User: The target is a DUF971 family protein from Oxalobacteraceae: MTPLSIEHDADAAHMIIYWPDALMQRLDTGLLRRSCRCADCASRARAGQVPSSGAGLRLMRIVPVGSYGVQLVFSDGHERGIYPWPYLRGL
The starting nanobody, numbered sequentially along its chain, is: QLQLVESGGGLVQAGGSLRLSCTASGFISRMGWFRQGPGKEREFVASIIIFRGRTYYADSVKGRFTISRDNAKNTLYLQMNSLKSEDTAVYYCAASAYYRNSKTFRDNSYDYWGKGTRVTVSS

Predicted structure:
């Protein structure tokens, strides 16, 4: 299922996904950062490291990856995470 | 990489009609049309927010142009009727992956742009 739209204001600590089945999904920036599954984040998780939720973390860019999902770029410089639509839906 | 491909431009006589198309290769939340006439700055024409289907028009085109979208084809249309010589311009499709609910019309609200399609209106 592909979203209809994503809403994100620069000063918000979340983004909102509007799904075709009328679900309005609010996802906190901290949750999104902790949910990153890039290679570096996966390696740190296997080593038992807990990601910092860092005060003031911001979502800087939302970059489409074809029709599959988005790349999220965070204010801490982390940008390697790809978030498929089914993964986002299940958060 | 998200790509926007415009088509449908051409030469048309005043009073005539054209329909522009723009196909996006990936996810978008907002699409719009801008145009740049000879020697002029690029200006807003029309836009649509995909979630609500809400449309916006520049005053200069209200009542003559209609923006619409085919979600299955990921394609934006601009139906241009009652064309005038001042509508002569390169028309650009623009899109963004997300939107801010309170801001709608500025070109800095769009991250992706097509190469443009030329519309020439002759008398």
């Amino acid at each position: 299922m592909t979203p209809l739209s994503i809403e994100h204001d620069a000063d918000a600590a979340h983004m909102i996904i509007y799904w075709p089945d009328a679900l309005m999904q609010r996802l906190d920036t901290g949750l999104l950062r902790r949910s990153c599954r890039c290679a570096d984040c996966a390696s740190r998780a296997r080593a038992g490291q807990v990601p910092s939720s860092g005060a003031g973390l911001r979502l800087m860019r939302i970059v489409p990856v074809g029709s599959y999902g988005v790349q999220l770029v965070f204010s801490d410089g982390h940008e390697r995470g790809i978030y498929p639509w089914p993964y986002l839906r299940g958060l | 990489q998200l790509q926007l491909v415009e088509s449908g431009g051409g030469l048309v006589q005043a009073g005539g009609s054209l329909r522009l198309s723009c196909t996006a290769s990936g996810f978008i939340s907002r699409m719009g049309w801008f145009r740049q006439g000879p020697g002029k700055e690029r200006e807003f024409v029309a836009s649509i927010i995909i979630f609500r289907g809400r449309t916006y028009y520049a005053d200069s085109v209200k009542g003559r142009f209609t923006i619409s979208r085919d979600n299955a084809k990921n394609t934006l249309y601009l139906q241009m009727n009652s064309l005038k010589s001042e509508d002569t311009a390169v028309y650009y499709c623009a899109a963004s992956a997300y939107y801010r609910n309170s801001k709608t019309f500025r070109d800095n609200s769009y991250d992706y742009w097509g190469k443009g399609t030329r519309v020439t209106v002759s008398s």

Model: All structures and outcomes here are computed predictions, not laboratory measurements.

User: The first mutant swaps binder Tyr99 to Thr and Asn101 to Arg. Both touch target Glu7, and Tyr99 also contacts Ile6 and pairs backbones with Ile6 and His8. Is the predicted effect on affinity positive, negative or null?

Model: Positive, so this becomes the baseline. Thr99 keeps the pairing and adds a hydrogen bond to target Ile6's backbone. Arg101 forms a salt bridge with target Glu7 and a backbone hydrogen bond to Asp9. Either swap's polar contacts could explain the gain.

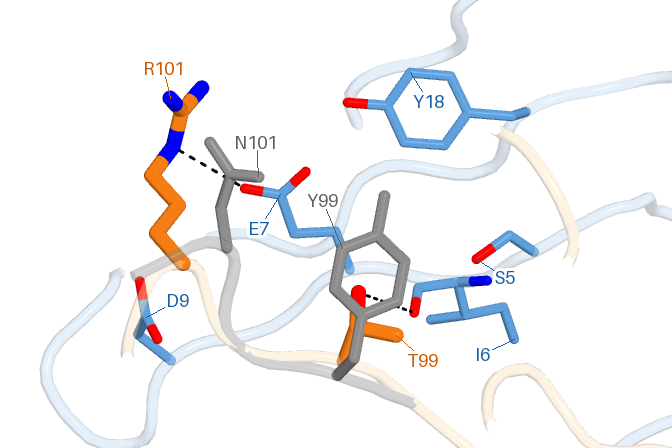
Tyr99 to Thr and Asn101 to Arg, old side chains gray and new orange, with target Ser5, Ile6, Glu7 and Asp9 in blue. Dashes in these pictures mark polar contacts in a single prediction; the text counts only contacts that most of the models share.

User: Would Phe51 to Tyr, Ser96 to Asn and Asp107 to Glu mature affinity? Only Phe51 has steady contacts, with target Leu4, Ser5 and Tyr18.

Model: No, predicted affinity stays about flat, and the baseline stands. Tyr51 keeps target Ser5 and Tyr18 while binder Phe27 picks up Leu4, so either aromatic ring seems acceptable at 51.

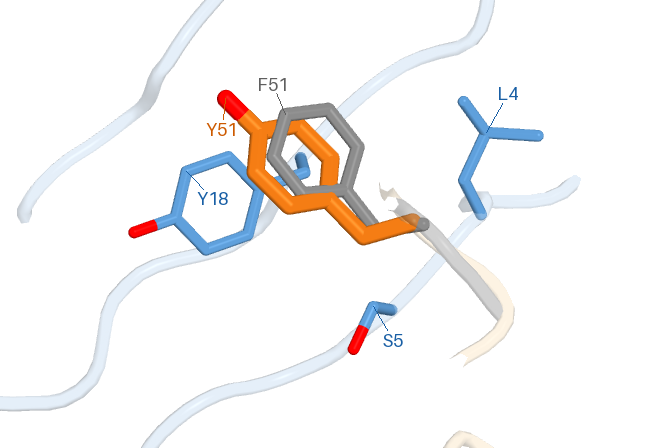
Phe51 to Tyr beside target Leu4, Ser5 and Tyr18.

User: Binder Phe27 rests against target Pro3, Ser5, Ile6 and Trp85 and bonds backbone to backbone with Gly66. Binder Tyr98 touches target Ile6, His8 and Ile62. How does Phe27 to Tyr with Tyr98 to Ile stack up?

Model: Far behind the baseline in predicted binding, with no reliable placement on the target. Burying a hydroxyl in Phe27's largely nonpolar site may be costly, though Ile98 could contribute.

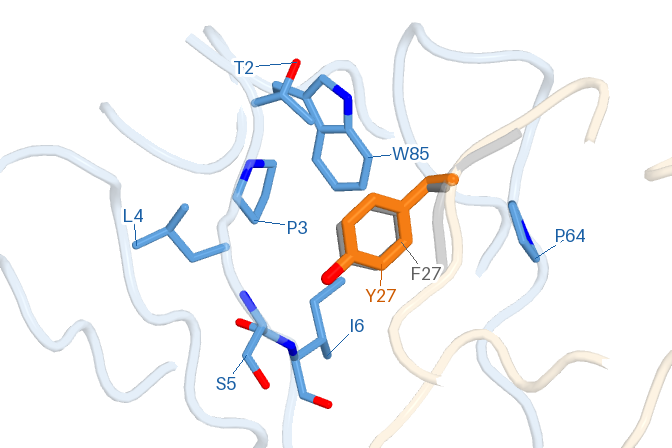
Phe27 to Tyr among target Pro3, Ile6 and Trp85.

User: At those same positions, assess whether Phe27 to Met with Tyr98 to His damages binding.

Model: It does; predicted binding suffers badly, and no dependable complex emerges. Flexible methionine may replace a flat ring poorly, or histidine may be too polar for the target's isoleucines.

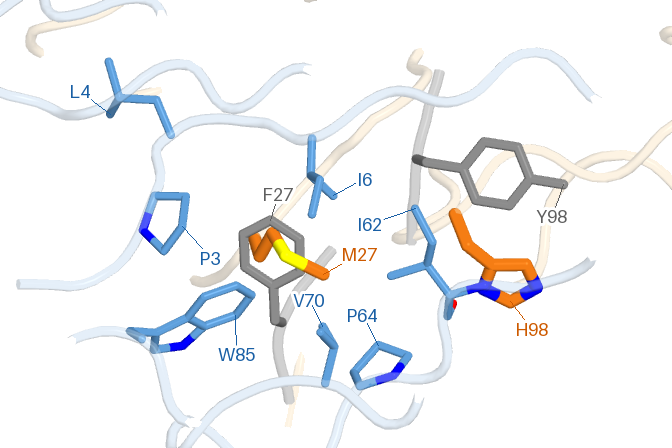
Phe27 to Met and Tyr98 to His near target Ile6, Ile62 and Trp85.

User: Binder Ser29 touches target Ser5 and, like Thr99, hydrogen-bonds to Ile6's backbone; binder Arg54 has no steady partner. What is the effect of Ser29 to Ala, Arg54 to Thr and Thr99 to Arg?

Model: Strongly negative for predicted affinity, leaving the binding position uncertain. Removing two hydroxyls that bond to the target backbone is a plausible cause.

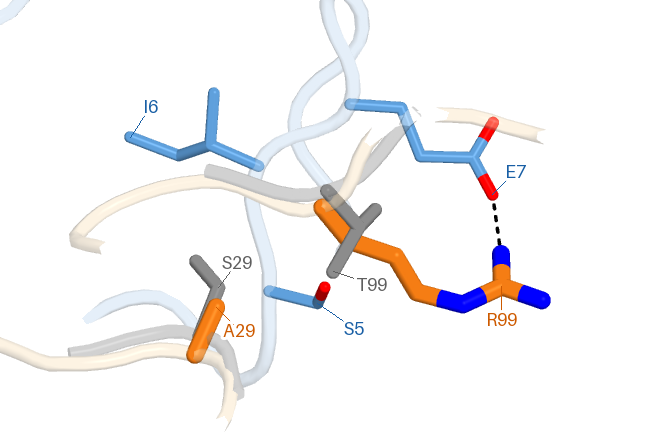
Thr99 to Arg and Ser29 to Ala beside target Ser5, Ile6 and Glu7.

User: Would Ile50 to Val, Thr99 to Trp and Tyr112 to Met count as affinity-maturing? Ile50 grazes target Leu4, Thr99 pairs with Ile6 and His8, and Tyr112 touches target Pro64.

Model: No, modelled affinity hardly moves. Trp99 keeps the pairing, hydrogen-bonds to target Ser5 and lies against Glu7 and Tyr18, while Val50 and Met112 lack steady contacts. Pairing through the backbone may explain why such different side chains fit at 99.

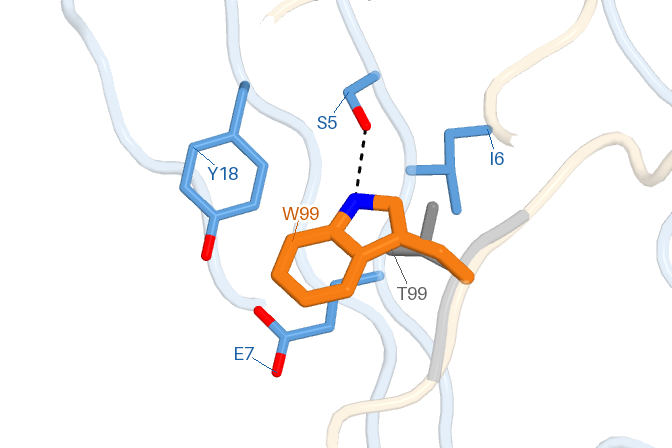
Thr99 to Trp with target Ser5, Ile6, Glu7 and Tyr18.

User: How does Ile28 to Thr with Ile50 to Ser compare? Both isoleucines only brush target Leu4.

Model: It comes out ahead in predicted binding and becomes the baseline. Both replacements still skim Leu4; binder Phe27 gains that contact, and Phe51 loses target Ser5. These small shifts don't explain the gain.

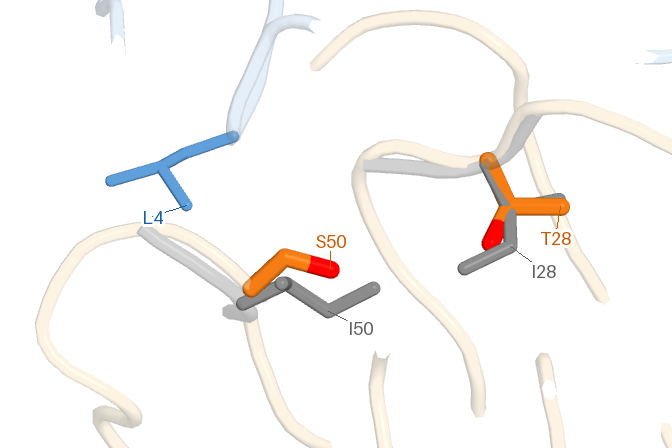
Ile28 to Thr and Ile50 to Ser near target Leu4.

User: Does Thr28 to Gln with Ser29 to Gly damage binding? Thr28 grazes target Leu4, and Ser29 holds Ser5 and Ile6.

Model: It does; expected binding falls sharply, with no trustworthy bound arrangement. Glycine removes serine's hydroxyl and may loosen the loop, though Gln28 could share the blame.

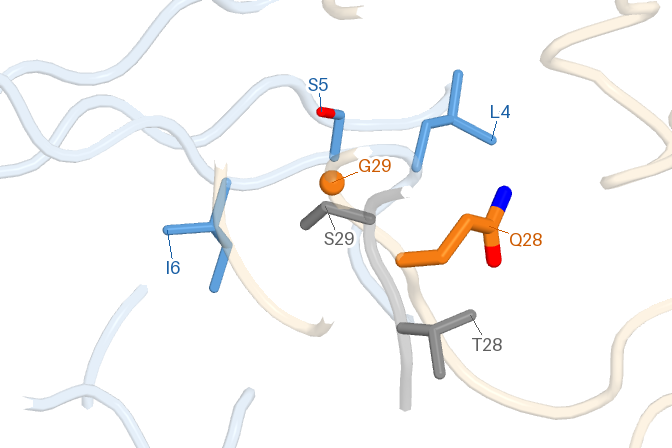
Ser29 to Gly and Thr28 to Gln beside target Leu4, Ser5 and Ile6.

User: Consider Phe51 to Thr, Arg100 to His and Tyr112 to Leu. Phe51 touches target Tyr18, Arg100 skims target His8 and Asp9, and Tyr112 meets Pro64. Which way does affinity go?

Model: Steeply down, by prediction. Thr51 keeps Tyr18 and hydrogen-bonds to target Ser5, His100 makes only glancing contacts, and Leu112 loses Pro64. Since Met112 is tolerated without that contact, the missing ring at 51 is a likelier cause.

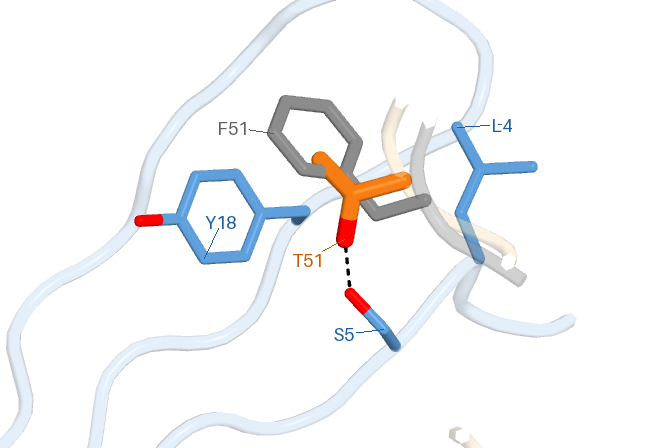
Phe51 to Thr beside target Leu4, Ser5 and Tyr18.

User: Would Thr99 to Asn with Arg101 to Asn mature affinity? Thr99 pairs with target Ile6 and His8, and Arg101's salt bridge is now with Asp9.

Model: No, predicted affinity stays roughly flat. The salt bridge and threonine's extra hydrogen bond go, but both positions keep their backbone bonds, suggesting those matter more.

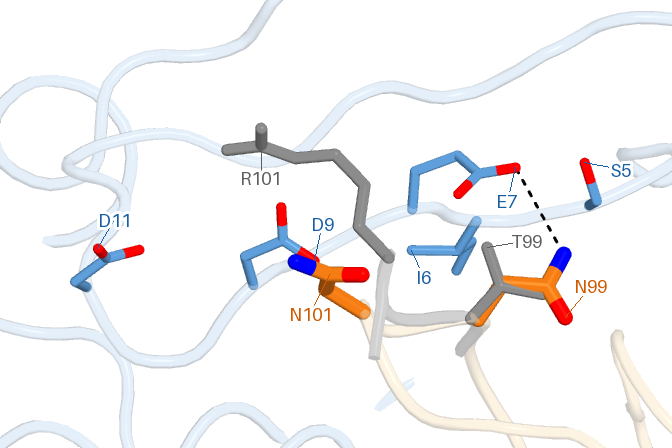
Thr99 to Asn and Arg101 to Asn along target Ile6, Glu7 and Asp9.

User: How do Phe27 to Leu, Phe51 to Leu and Arg100 to Tyr stack up? Phe27 contacts target Pro3 through Ile6 and Trp85, Phe51 meets Tyr18, and Arg100 brushes His8 and Asp9.

Model: Far behind in modelled binding, without a convincing placement. Leucine is hydrophobic too, so the rings' size and flatness may be what is missing.

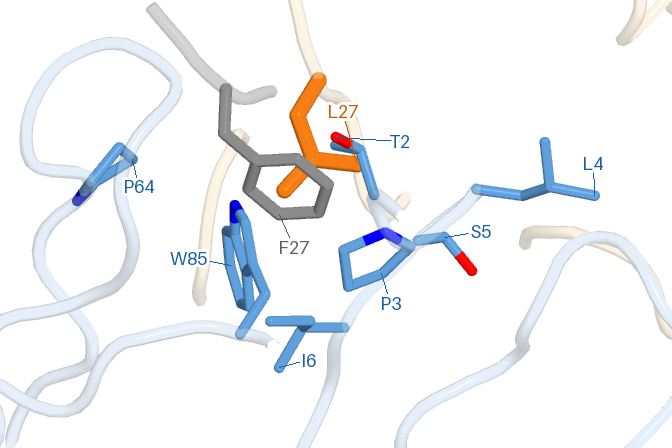
Phe27 to Leu among target Pro3, Ile6 and Trp85.

User: Assess whether Ser29 to Ala, Thr99 to Arg and Thr104 to Asp harm binding. The first two positions bond to target Ile6; Thr104 has no steady contact.

Model: They do; predicted binding suffers greatly. Arg99 keeps the backbone pairing and gains a salt bridge with target Glu7, but Ala29 scarcely reaches Ser5 and Ile6. Other swaps at 99 are tolerated, so losing Ser29's hydrogen bond is the leading suspect.

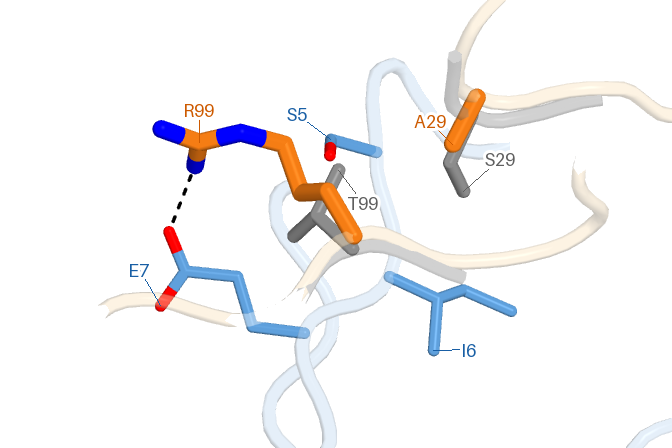
Thr99 to Arg and Ser29 to Ala with target Ser5, Ile6 and Glu7.

User: Is the effect of Ser50 to Asp, Ala97 to Val and Tyr98 to Val positive, negative or null? Ser50 grazes target Leu4, Ala97 touches Pro64, and Tyr98 meets Ile6, His8 and Ile62.

Model: Positive for predicted affinity, making this the baseline. Val97 reaches target Ile62 as well as Pro64, Val98 keeps tyrosine's partners, and Asp50 has no steady contact. Binder Leu2 replaces Tyr112 against Pro64, and binder Asn74 hydrogen-bonds to target Ser67. Compact, branched valines may fit this nonpolar patch more snugly.

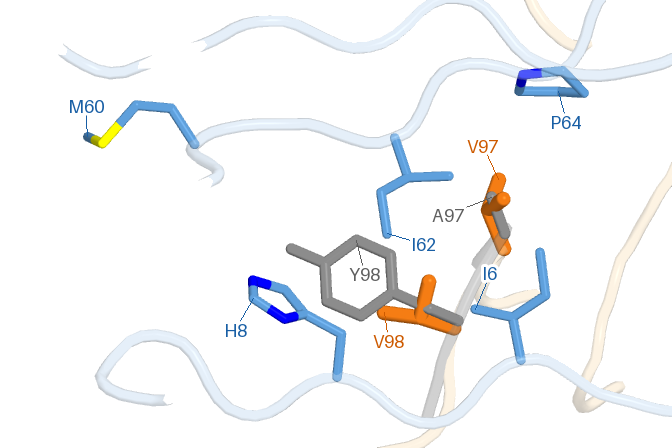
Tyr98 to Val and Ala97 to Val against target Ile6, His8, Ile62 and Pro64.

User: Would Phe51 to Leu with Ser102 to Ala be affinity-maturing? Phe51 now touches target Leu4 and Tyr18; Ser102 has no lasting partner.

Model: No, it erodes predicted affinity. Leu51 keeps both neighbours and Ala102 gains none, so leucine perhaps covers that surface less well than a ring.

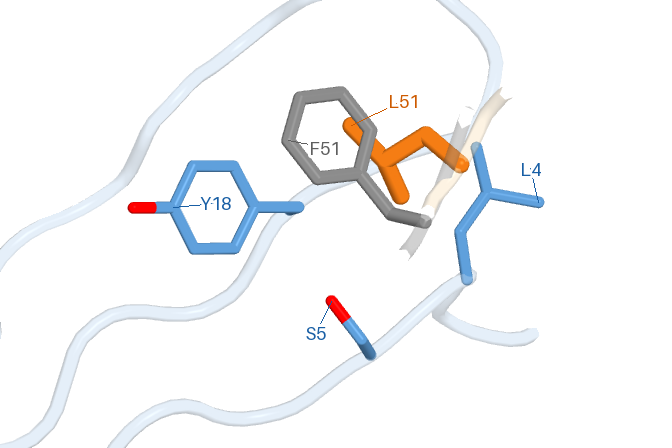
Phe51 to Leu beside target Leu4, Ser5 and Tyr18.

User: How does Thr99 to Val with Arg100 to Asn compare? Thr99 bonds to target Ile6 and His8, while Arg100 skims His8 and Asp9.

Model: Roughly level in computed binding. Val99 retains the pairing and touches target Glu7, and Asn100 settles against Asp9. Threonine's hydroxyl again looks dispensable.

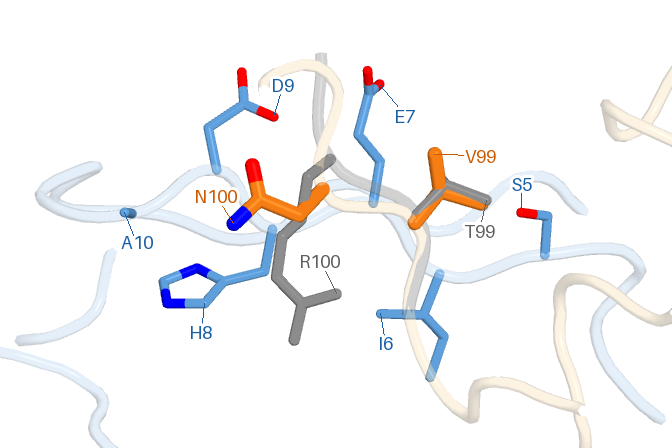
Thr99 to Val and Arg100 to Asn along target Ile6, Glu7, His8 and Asp9.

User: Does Phe27 to Ile with Phe51 to Leu damage binding? Phe27 still holds target Pro3 through Ile6, Gly66 and Trp85, and Phe51 holds Leu4 and Tyr18.

Model: It does; predicted binding drops severely. Ile27 gains target Pro64 but loses Leu4, Ser5 and the Gly66 bond, while binder Leu2 and Asn74 lose their contacts. Leu51 keeps its partners and adds Ser5. The drop exceeds that of Leu51 with Ala102, suggesting Phe27's ring helps seat the binder.

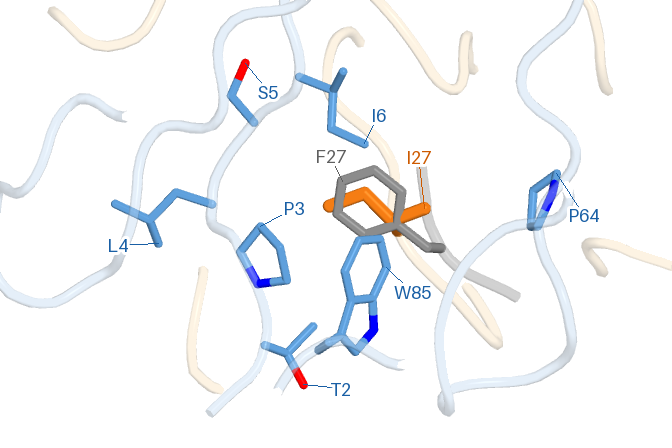
Phe27 to Ile among target Pro3, Ile6, Pro64 and Trp85.

User: What is the effect of Thr99 to Asn with Arg101 to Thr? Thr99 pairs as before, and Arg101 now forms salt bridges with target Glu7 and Asp9.

Model: Negative for modelled affinity. Asn99 hydrogen-bonds to target Ser5 and Thr101 to Asp9, but both salt bridges vanish and binder Leu2 leaves Pro64. Lost charge may contribute, yet asparagine at both positions is tolerated on an earlier baseline, so the explanation is incomplete.

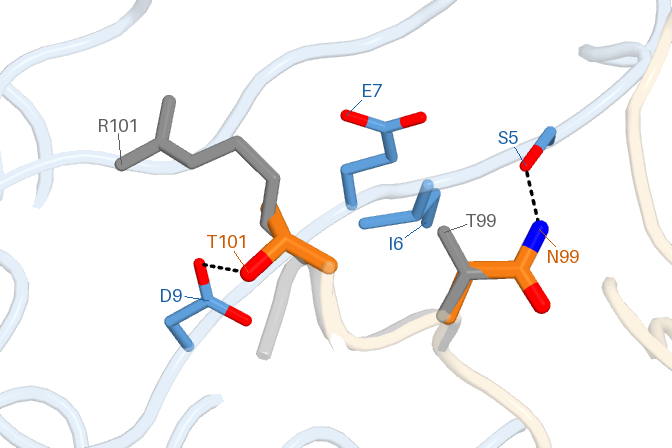
Thr99 to Asn and Arg101 to Thr with target Ser5, Ile6, Glu7 and Asp9.

User: Would Arg101 to Lys with Tyr112 to Glu mature affinity? Arg101 holds those two acids, and Tyr112 only grazes target Arg61.

Model: No, expected affinity is about unchanged. Lys101 lies against both acids and keeps the backbone bond to Asp9 without salt bridges, while Glu112 has no steady contact. Neither original side chain seems essential.

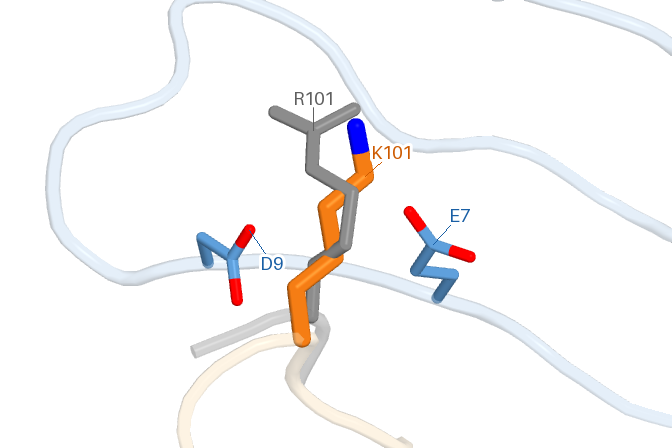
Arg101 to Lys beside target Glu7 and Asp9.

User: Which design is best overall, and what does this target want?

Model: The best carries Ile28 to Thr, Ile50 to Asp, Ala97 to Val, Tyr98 to Val, Tyr99 to Thr and Asn101 to Arg: QLQLVESGGGLVQAGGSLRLSCTASGFTSRMGWFRQGPGKEREFVASIIDFRGRTYYADSVKGRFTISRDNAKNTLYLQMNSLKSEDTAVYYCAASVVTRRSKTFRDNSYDYWGKGTRVTVSS

It is predicted to bind far better than the start, with moderate confidence in its interface.

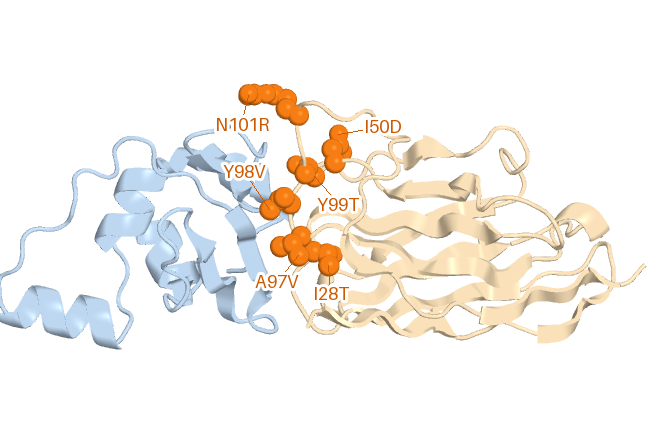
The final complex, target pale blue and binder pale orange, with side chains that differ from the start as orange spheres.

Because the swaps come in groups, individual preferences are inferred. The predictions favor binder Phe27 against target Pro3 through Ile6 and Trp85, Ser29 bonding to Ile6's backbone, and an aromatic ring at binder 51 beside target Tyr18. They also favor compact nonpolar side chains at binder 97 and 98 around target Ile62.

Binder 99 pairs through its backbone and accepts varied side chains, while arginine or lysine suits 101 near target Glu7 and Asp9, though charge appears optional. The predictions argue against replacing Phe27, shrinking Ser29 to alanine or glycine, or removing the ring at 51.